# A nanobody against a Streptomycetaceae ABM domain-containing protein

A histidine in a loop marks this site on the target, an ABM domain-containing protein from Streptomycetaceae. Two glutamates precede it, a strand follows, and helices lie alongside. All structures and binding effects here were computed, not measured, and may be mistaken.

Target sequence: MSKTLFAQFTAREGAQDEVARLLRDYAARVREENGNLLFDVYTKASQPRSYWIFEVYEDEAAFQRHLKAPHGGPFNAALGPLIEEHASRLTFLDPVDLTSLAPMA

Starting nanobody: EVQLVESGGGVVQPGGSLRLSCAASGFTFSKAAMYWYRQAAGIERELIASISSDGSTKYADSVKGRFTISRDNSENTMYLQMNSLRAEDTGLYYCVKFEELNLYGGLYLVIDHWGQGTLVTVSS

Folding the sequences together gives this model.
């Protein structure tokens, strides 16, 4: 079962470029992890300091390896002073199995 | 059973002041970071202030210098002192607590708990 989530945080005014640089480097590291299937970085169209990251991992074990990866700690330590929240907000998602629903025409 | 109850909202003139309170129960308040969000009509909820368990504070740029967040751990209560109020501060103010996931040097906020909100109206 894949592990799917959004991570969200808000860059402080004036910190957007540094947050983007941190995310560029971090995303490259995460995309190299065994079992990371997706790590896509967005900002909200109406709020360019509001970051949303869409993440997909092959399974729970892949997500646990991601949490234990040595590049996570330094990223979170560098990110903390640059964002309004105390930490990244995670929202875990469950896939909807559309093939098990009643057939459509 | 996390419960968050906001109070202190009301109608105020521009330049005026209000003090909001959030009474908390159902968790160890002294160990939790606490948050204030606000929502103006037709707009998404906005984080405006937060206070960590050790008392460290963060503010949105829109309120910095005008609002002060504080906590009283003996009363399980968080406060928001709002000074120099403006029409754009009008909205529903929410007390928020997140469940935390703390693993391998990373802190993450999961599962949010929200109060019902207290209305602040600043007449234009």
């Amino acid at each position: 079962m894949s592990k799917t989530l959004f991570a969200q945080f808000t860059a402080r005014e004036g910190a957007q470029d540094e947050v983007a640089r941190l995310l560029r480097d971090y995303a490259a590291r995460v995309r190299e992890e065994n079992g990371n299937l997706l790590f896509d970085v967005y900002t909200k169209a109406s709020q360019p300091r509001s970051y949303w990251i869409f993440e997909v991992y092959e399974d729970e074990a892949a997500f646990q390896r991601h949490l234990k990866a040595p590049h996570g700690g330094p990223f979170n330590a560098a990110l903390g002073p640059l964002i309004e929240e105390h930490a990244s907000r995670l929202t875990f998602l469950d896939p909807v199995d559309l093939t098990s629903l009643a057939p459509m025409a | 059973e996390v419960q968050l109850v906001e109070s202190g909202g009301g109608v105020v003139q521009p330049g005026g002041s209000l003090r909001l309170s959030c009474a908390a129960s159902g968790f160890t308040f002294s160990k939790a970071a606490m948050y204030w969000y606000r929502q103006a009509a037709g707009i998404e909820r906005e984080l405006i202030a937060s206070i960590s368990s050790d008392g460290s504070t963060k503010y949105a740029d829109s309120v910095k210098g005008r609002f002060t967040i504080s906590r009283d751990n003996s009363e399980n209560t968080m406060y928001l002192q709002m000074n120099s109020l403006r029409a754009e501060d009008t909205g529903l103010y929410y007390c928020v607590k997140f469940e935390e996931l703390n693993l391998y040097g990373g802190l993450y906020l999961v599962i949010d708990h929200w109060g019902q909100g207290t209305l602040v109206t600043v007449s234009s």

Numbering runs sequentially along each chain, not by an antibody scheme. All mutations were in the binder, and each trial was compared with the working design, the best variant so far.

## CDR2 and CDR3 along the target's loop and strand

Leu107 to Lys, in CDR3, was predicted to be neutral and was not kept. Both side chains rested against target Ala87, suggesting that lysine's hydrocarbon stem could stand in for leucine.

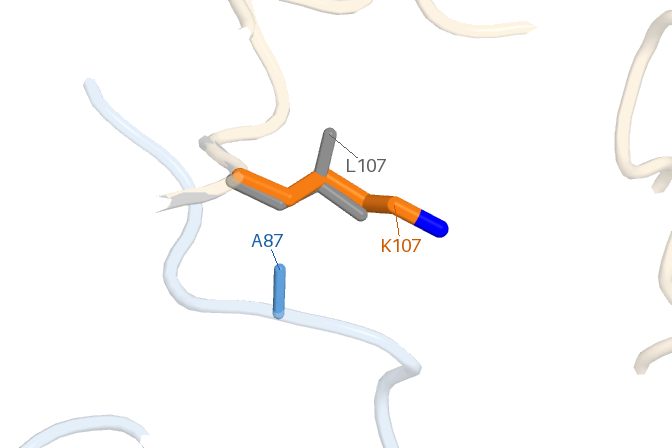
Leu107 to Lys beside target Ala87, with the old side chain gray, the new one orange and the target blue. Here and below, any dashes link polar atoms that lie close in one sampled model; the description keeps to bonds found in a majority of the models.

Tyr104 to Asp and Tyr108 to Val, made together in CDR3, were predicted to be harmful. Tyr104 had lain against target Leu67 and Lys68, whereas aspartate only grazed Lys68 and Gly73. Tyr108 had contacted target Leu67 and Leu90 and hydrogen-bonded to Asn76, while valine retained only Leu90. Binder Leu103 picked up Leu67, apparently without making up the loss, and neither mutation could be blamed alone.

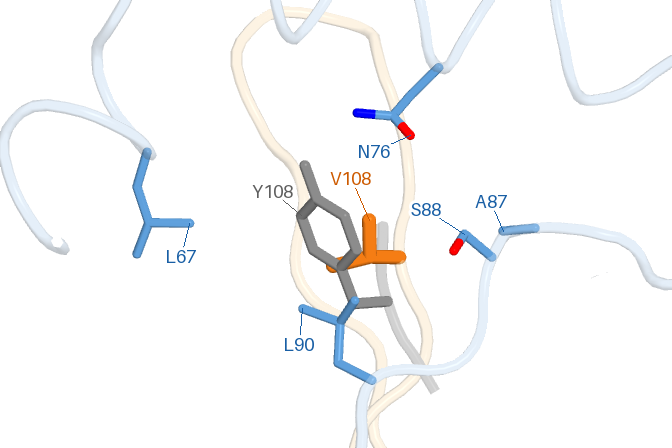
Tyr108 to Val among target Leu67, Asn76 and Leu90.

With Tyr108 to Ala, the modelled interface deteriorated sharply, and the binder could not be placed reliably. A methyl group probably could not span the target's helices and strand as the ring had.

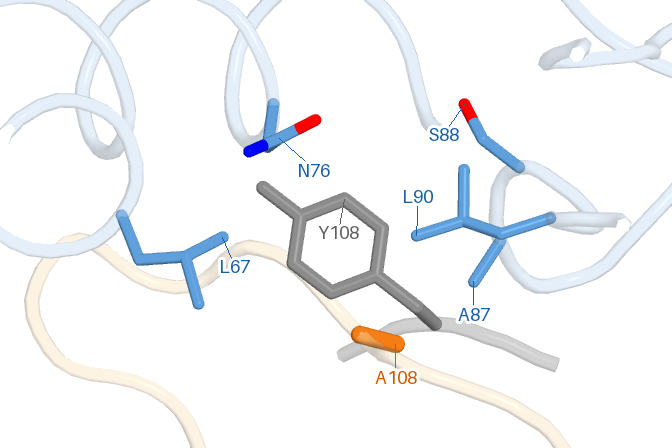
Tyr108 to Ala near target Leu67, Asn76 and Leu90.

Ser50 to His, in CDR2, was predicted to be harmless but no gain, so serine stayed. Serine had touched and hydrogen-bonded to target His86. Histidine also touched it and bonded to the backbone of Glu84 and His86. Binder Leu107 gained contact with His86 as binder Lys58 lost it, seemingly an even exchange.

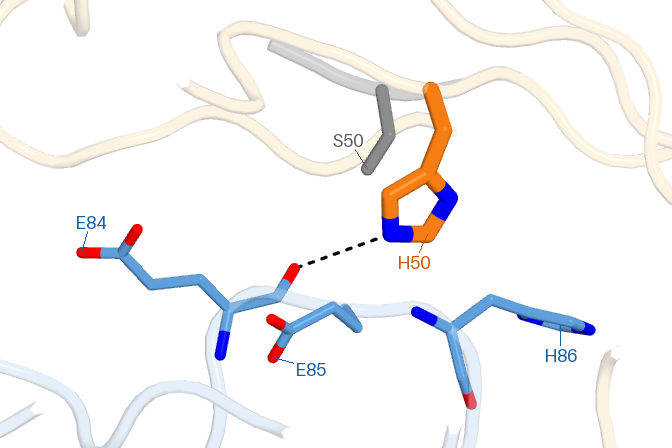
Ser50 to His beside target Glu84, Glu85 and His86.

## CDR3 across the helices and strand

Tyr108 to Arg was predicted to be strongly deleterious, leaving no dependable model of the complex. Arginine is long and can donate hydrogen bonds, but its charge may have been poorly suited to target Leu67 and Leu90.

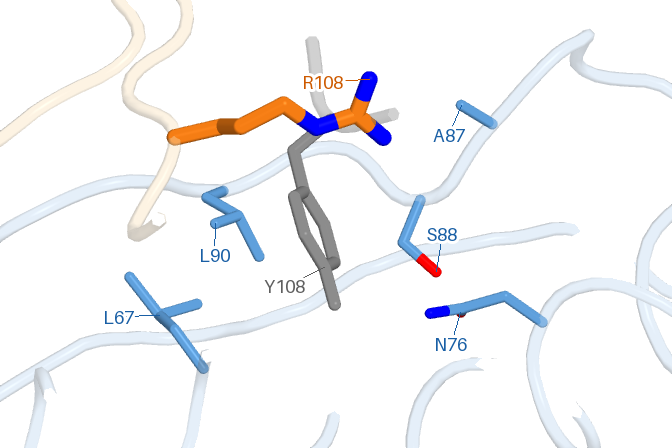
Tyr108 to Arg, overlaid on the working design's pose, near target Leu67, Asn76 and Leu90.

Gly105 to Lys was predicted to be very harmful. Glycine had only brushed target Gly73, and the variant's placement was uncertain. The contacts did not explain this, though the loop may have needed glycine's small size or backbone freedom.

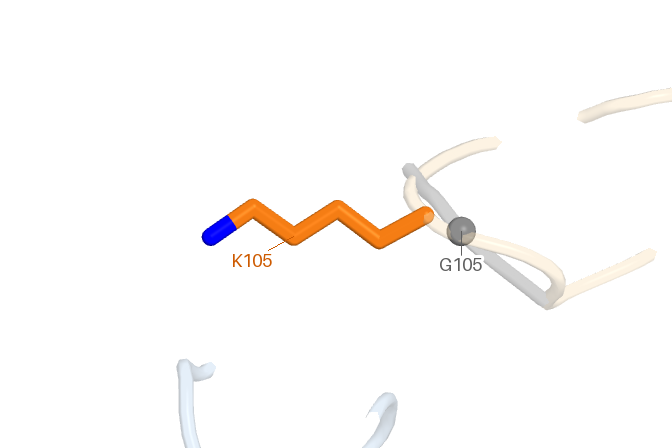
Gly105 to Lys, with no target residue near enough to draw.

Tyr104 to Val left the modelled interface about as good as before and was not adopted. Valine gave up the contacts with target Leu67 and Lys68. Possibly in compensation, binder Leu103 reached Leu67, binder Gly105 formed a backbone hydrogen bond with target Gly73, and binder Lys58 met target Glu85.

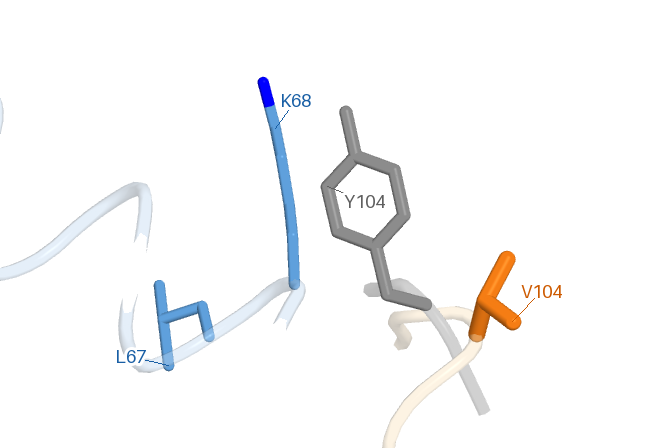
Tyr104 to Val beside target Leu67 and Lys68.

Leu107 to His with Leu109 to Phe was predicted to be severely deleterious, and no trustworthy pose emerged. Both leucines had touched target Ala87. Leu109 had also contacted target Arg89 and paired its backbone with Ser88 and Leu90. Bulkier rings may have upset this strand pairing, but their separate effects were unresolved.

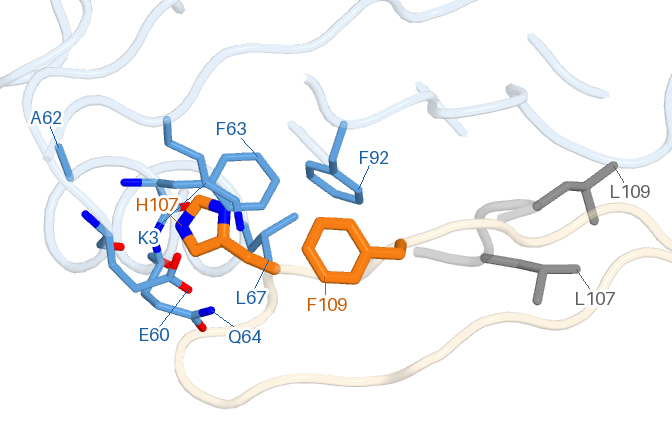
Leu107 to His and Leu109 to Phe, overlaid on the working design's pose, with target residues including Phe63, Gln64, Leu67 and Phe92.

For Tyr104 to Gln, the predicted effect was neutral, and the starting sequence remained the working design. Glutamine held no lasting contact, but binder Leu103 again covered target Leu67, and the backbone of binder Tyr59 bonded to target Arg12. As with valine, the ring appeared replaceable.

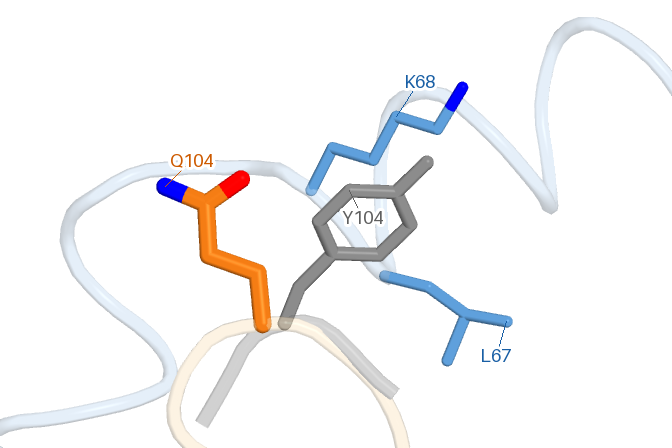
Tyr104 to Gln near target Leu67 and Lys68.

## Around target His86, Arg89 and Leu90

Ser52 to Ile, in CDR2, was predicted to be beneficial and entered the working design. Serine had scarcely reached target His86, whereas isoleucine packed against it. Binder Tyr35 gained a hydrogen bond to the His86 backbone, the backbone of binder Ser56 bonded to His86, and binder Lys58 contacted target Glu85. A branched nonpolar side chain plausibly gave the histidine ring a better surface to rest on.

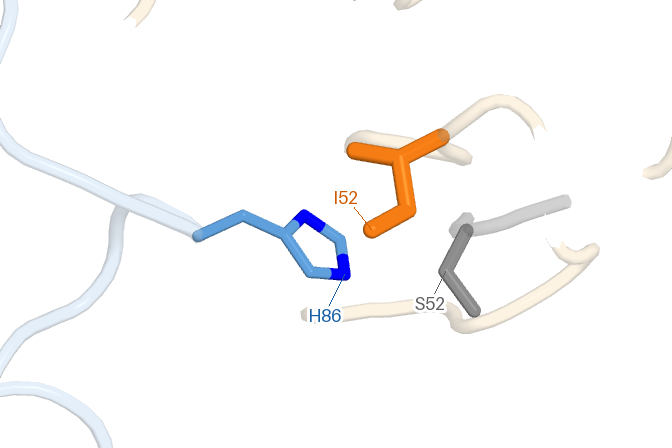
Ser52 to Ile beside target His86.

After Phe98 to Leu, in CDR3, the modelled interface deteriorated. Leucine still touched target Arg89, and binder Leu109 gained Ala87, but binder Tyr35 lost its bond to His86 and binder Leu47 lost Glu84. A flat ring may have supported arginine's planar charged group better.

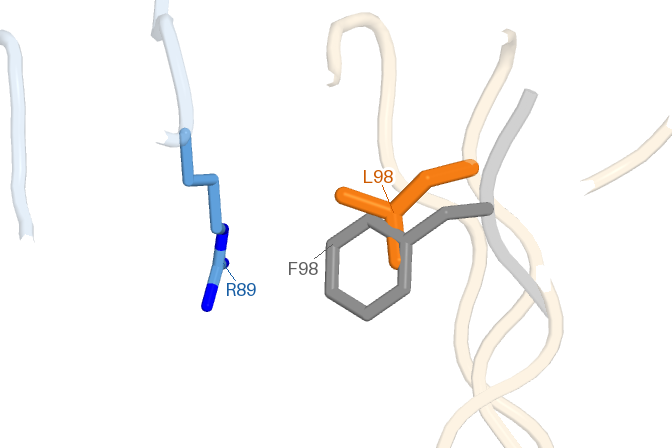
Phe98 to Leu beside target Arg89.

Ile52 to His was predicted to be deleterious. Contact with target His86 persisted, but the hydrogen bonds from binder Tyr35 and Ser56 disappeared. Elsewhere, binder Tyr108 replaced Leu103 against target Leu67. The polar ring perhaps seated the target's loop less well than isoleucine had.

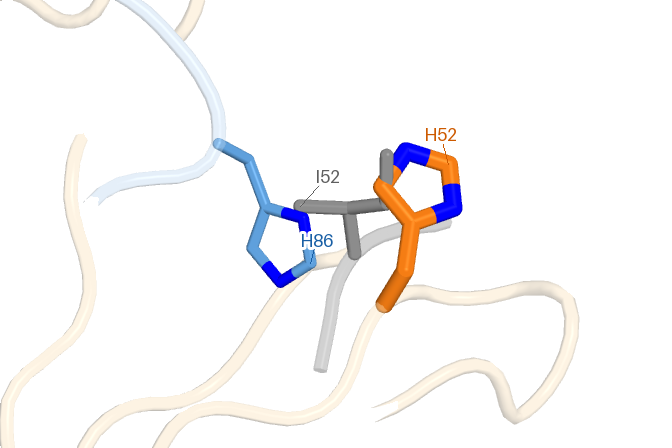
Ile52 to His next to target His86.

Combining Ile52 to Thr with Phe98 to Tyr was predicted to be harmful. The new residues kept their respective target partners, His86 and Arg89. Binder Tyr35 and Ser50 gained packing against His86, but the same two hydrogen bonds were lost. Added polarity at either position could have been responsible.

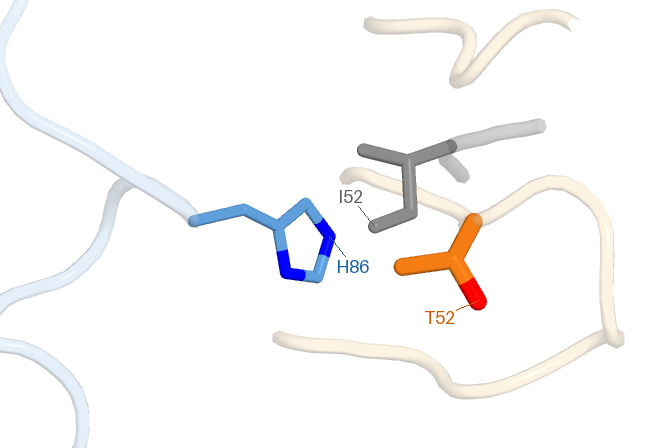
Ile52 to Thr next to target His86.

Tyr35 to Asn, in CDR1, together with Tyr108 to Phe was predicted to be helpful, and both were carried forward. Asparagine lost the bond to target His86. Phenylalanine stayed against target Ser88 and Leu90 but lacked the hydroxyl that had bonded to Asn76. Backbone hydrogen bonds from binder Ser56 and Gly105 vanished too. These losses did not explain the gain, and neither mutation could be credited alone.

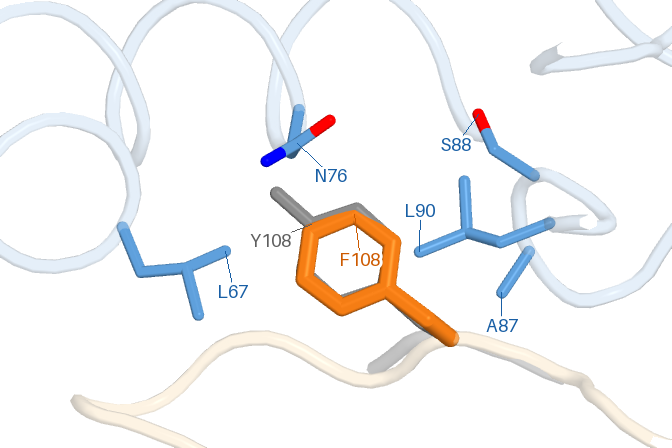
Tyr108 to Phe among target Leu67, Asn76, Ser88 and Leu90.

## CDR3 at the helical surface

Tyr104 to Gly was predicted to be deleterious. Glycine only skimmed target Leu67 and Lys68, and binder Leu109 lost Arg89, although the backbone of binder Gly105 gained bonds to target Leu67 and Asn76. Since valine and glutamine had been tolerated in an earlier working design, added loop flexibility seemed a likelier cause than the missing ring.

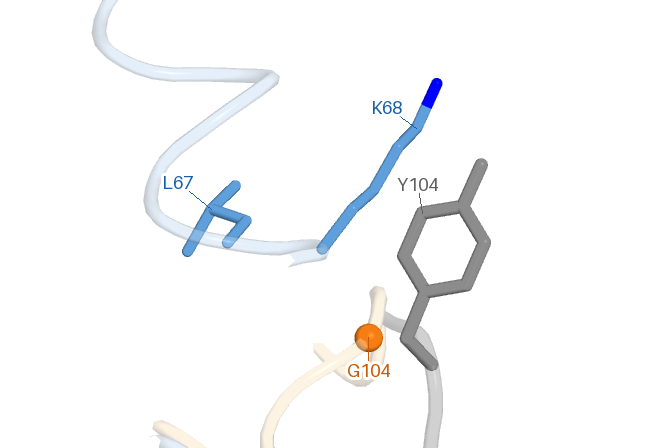
Tyr104 to Gly beside target Leu67 and Lys68.

With Gly106 to Ile, the modelled interface improved, and the mutation was kept. Glycine had made no consistent contact, whereas isoleucine lay against target Asn76, and binder Tyr104 gained a hydrogen bond to target Gln64. The side chain probably filled unused space and may have stiffened the loop.

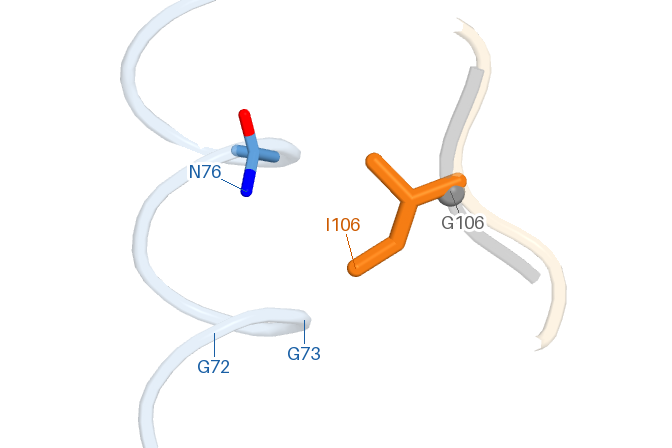
Gly106 to Ile near target Gly72, Gly73 and Asn76.

## The whole interface

The best design carried Tyr35 to Asn, Ser52 to Ile, Gly106 to Ile and Tyr108 to Phe. Its interface was modelled with confidence and predicted to be far better than the starting one.

Final nanobody: EVQLVESGGGVVQPGGSLRLSCAASGFTFSKAAMNWYRQAAGIERELIASIISDGSTKYADSVKGRFTISRDNSENTMYLQMNSLRAEDTGLYYCVKFEELNLYGILFLVIDHWGQGTLVTVSS

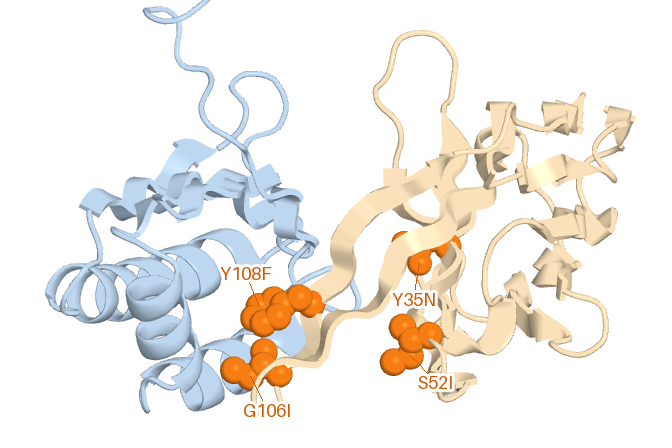
The final complex, with the target pale blue, the binder pale orange and the side chains that differ from the start as orange spheres.

The predictions favored nonpolar side chains in CDR2 and CDR3: binder Ile52 against target His86, Ile106 against Asn76, Phe98 against Arg89, and an aromatic ring at 108 against Leu90. Binder Leu109 paired its backbone with the target strand. Further polar contacts came from binder residues that were never varied, with Lys58 bonding to the target backbone and Glu44 and Asp61 forming salt bridges with target Lys44 and Arg12.

Binder positions 50, 104 and 107 tolerated some substitutions. The predictions disfavored alanine or arginine at 108, lysine in place of Gly105, glycine at 104, histidine at 52, leucine at 98, and rings introduced together at 107 and 109. Overall, they appeared to favor well-fitted packing more than additional hydrogen bonds.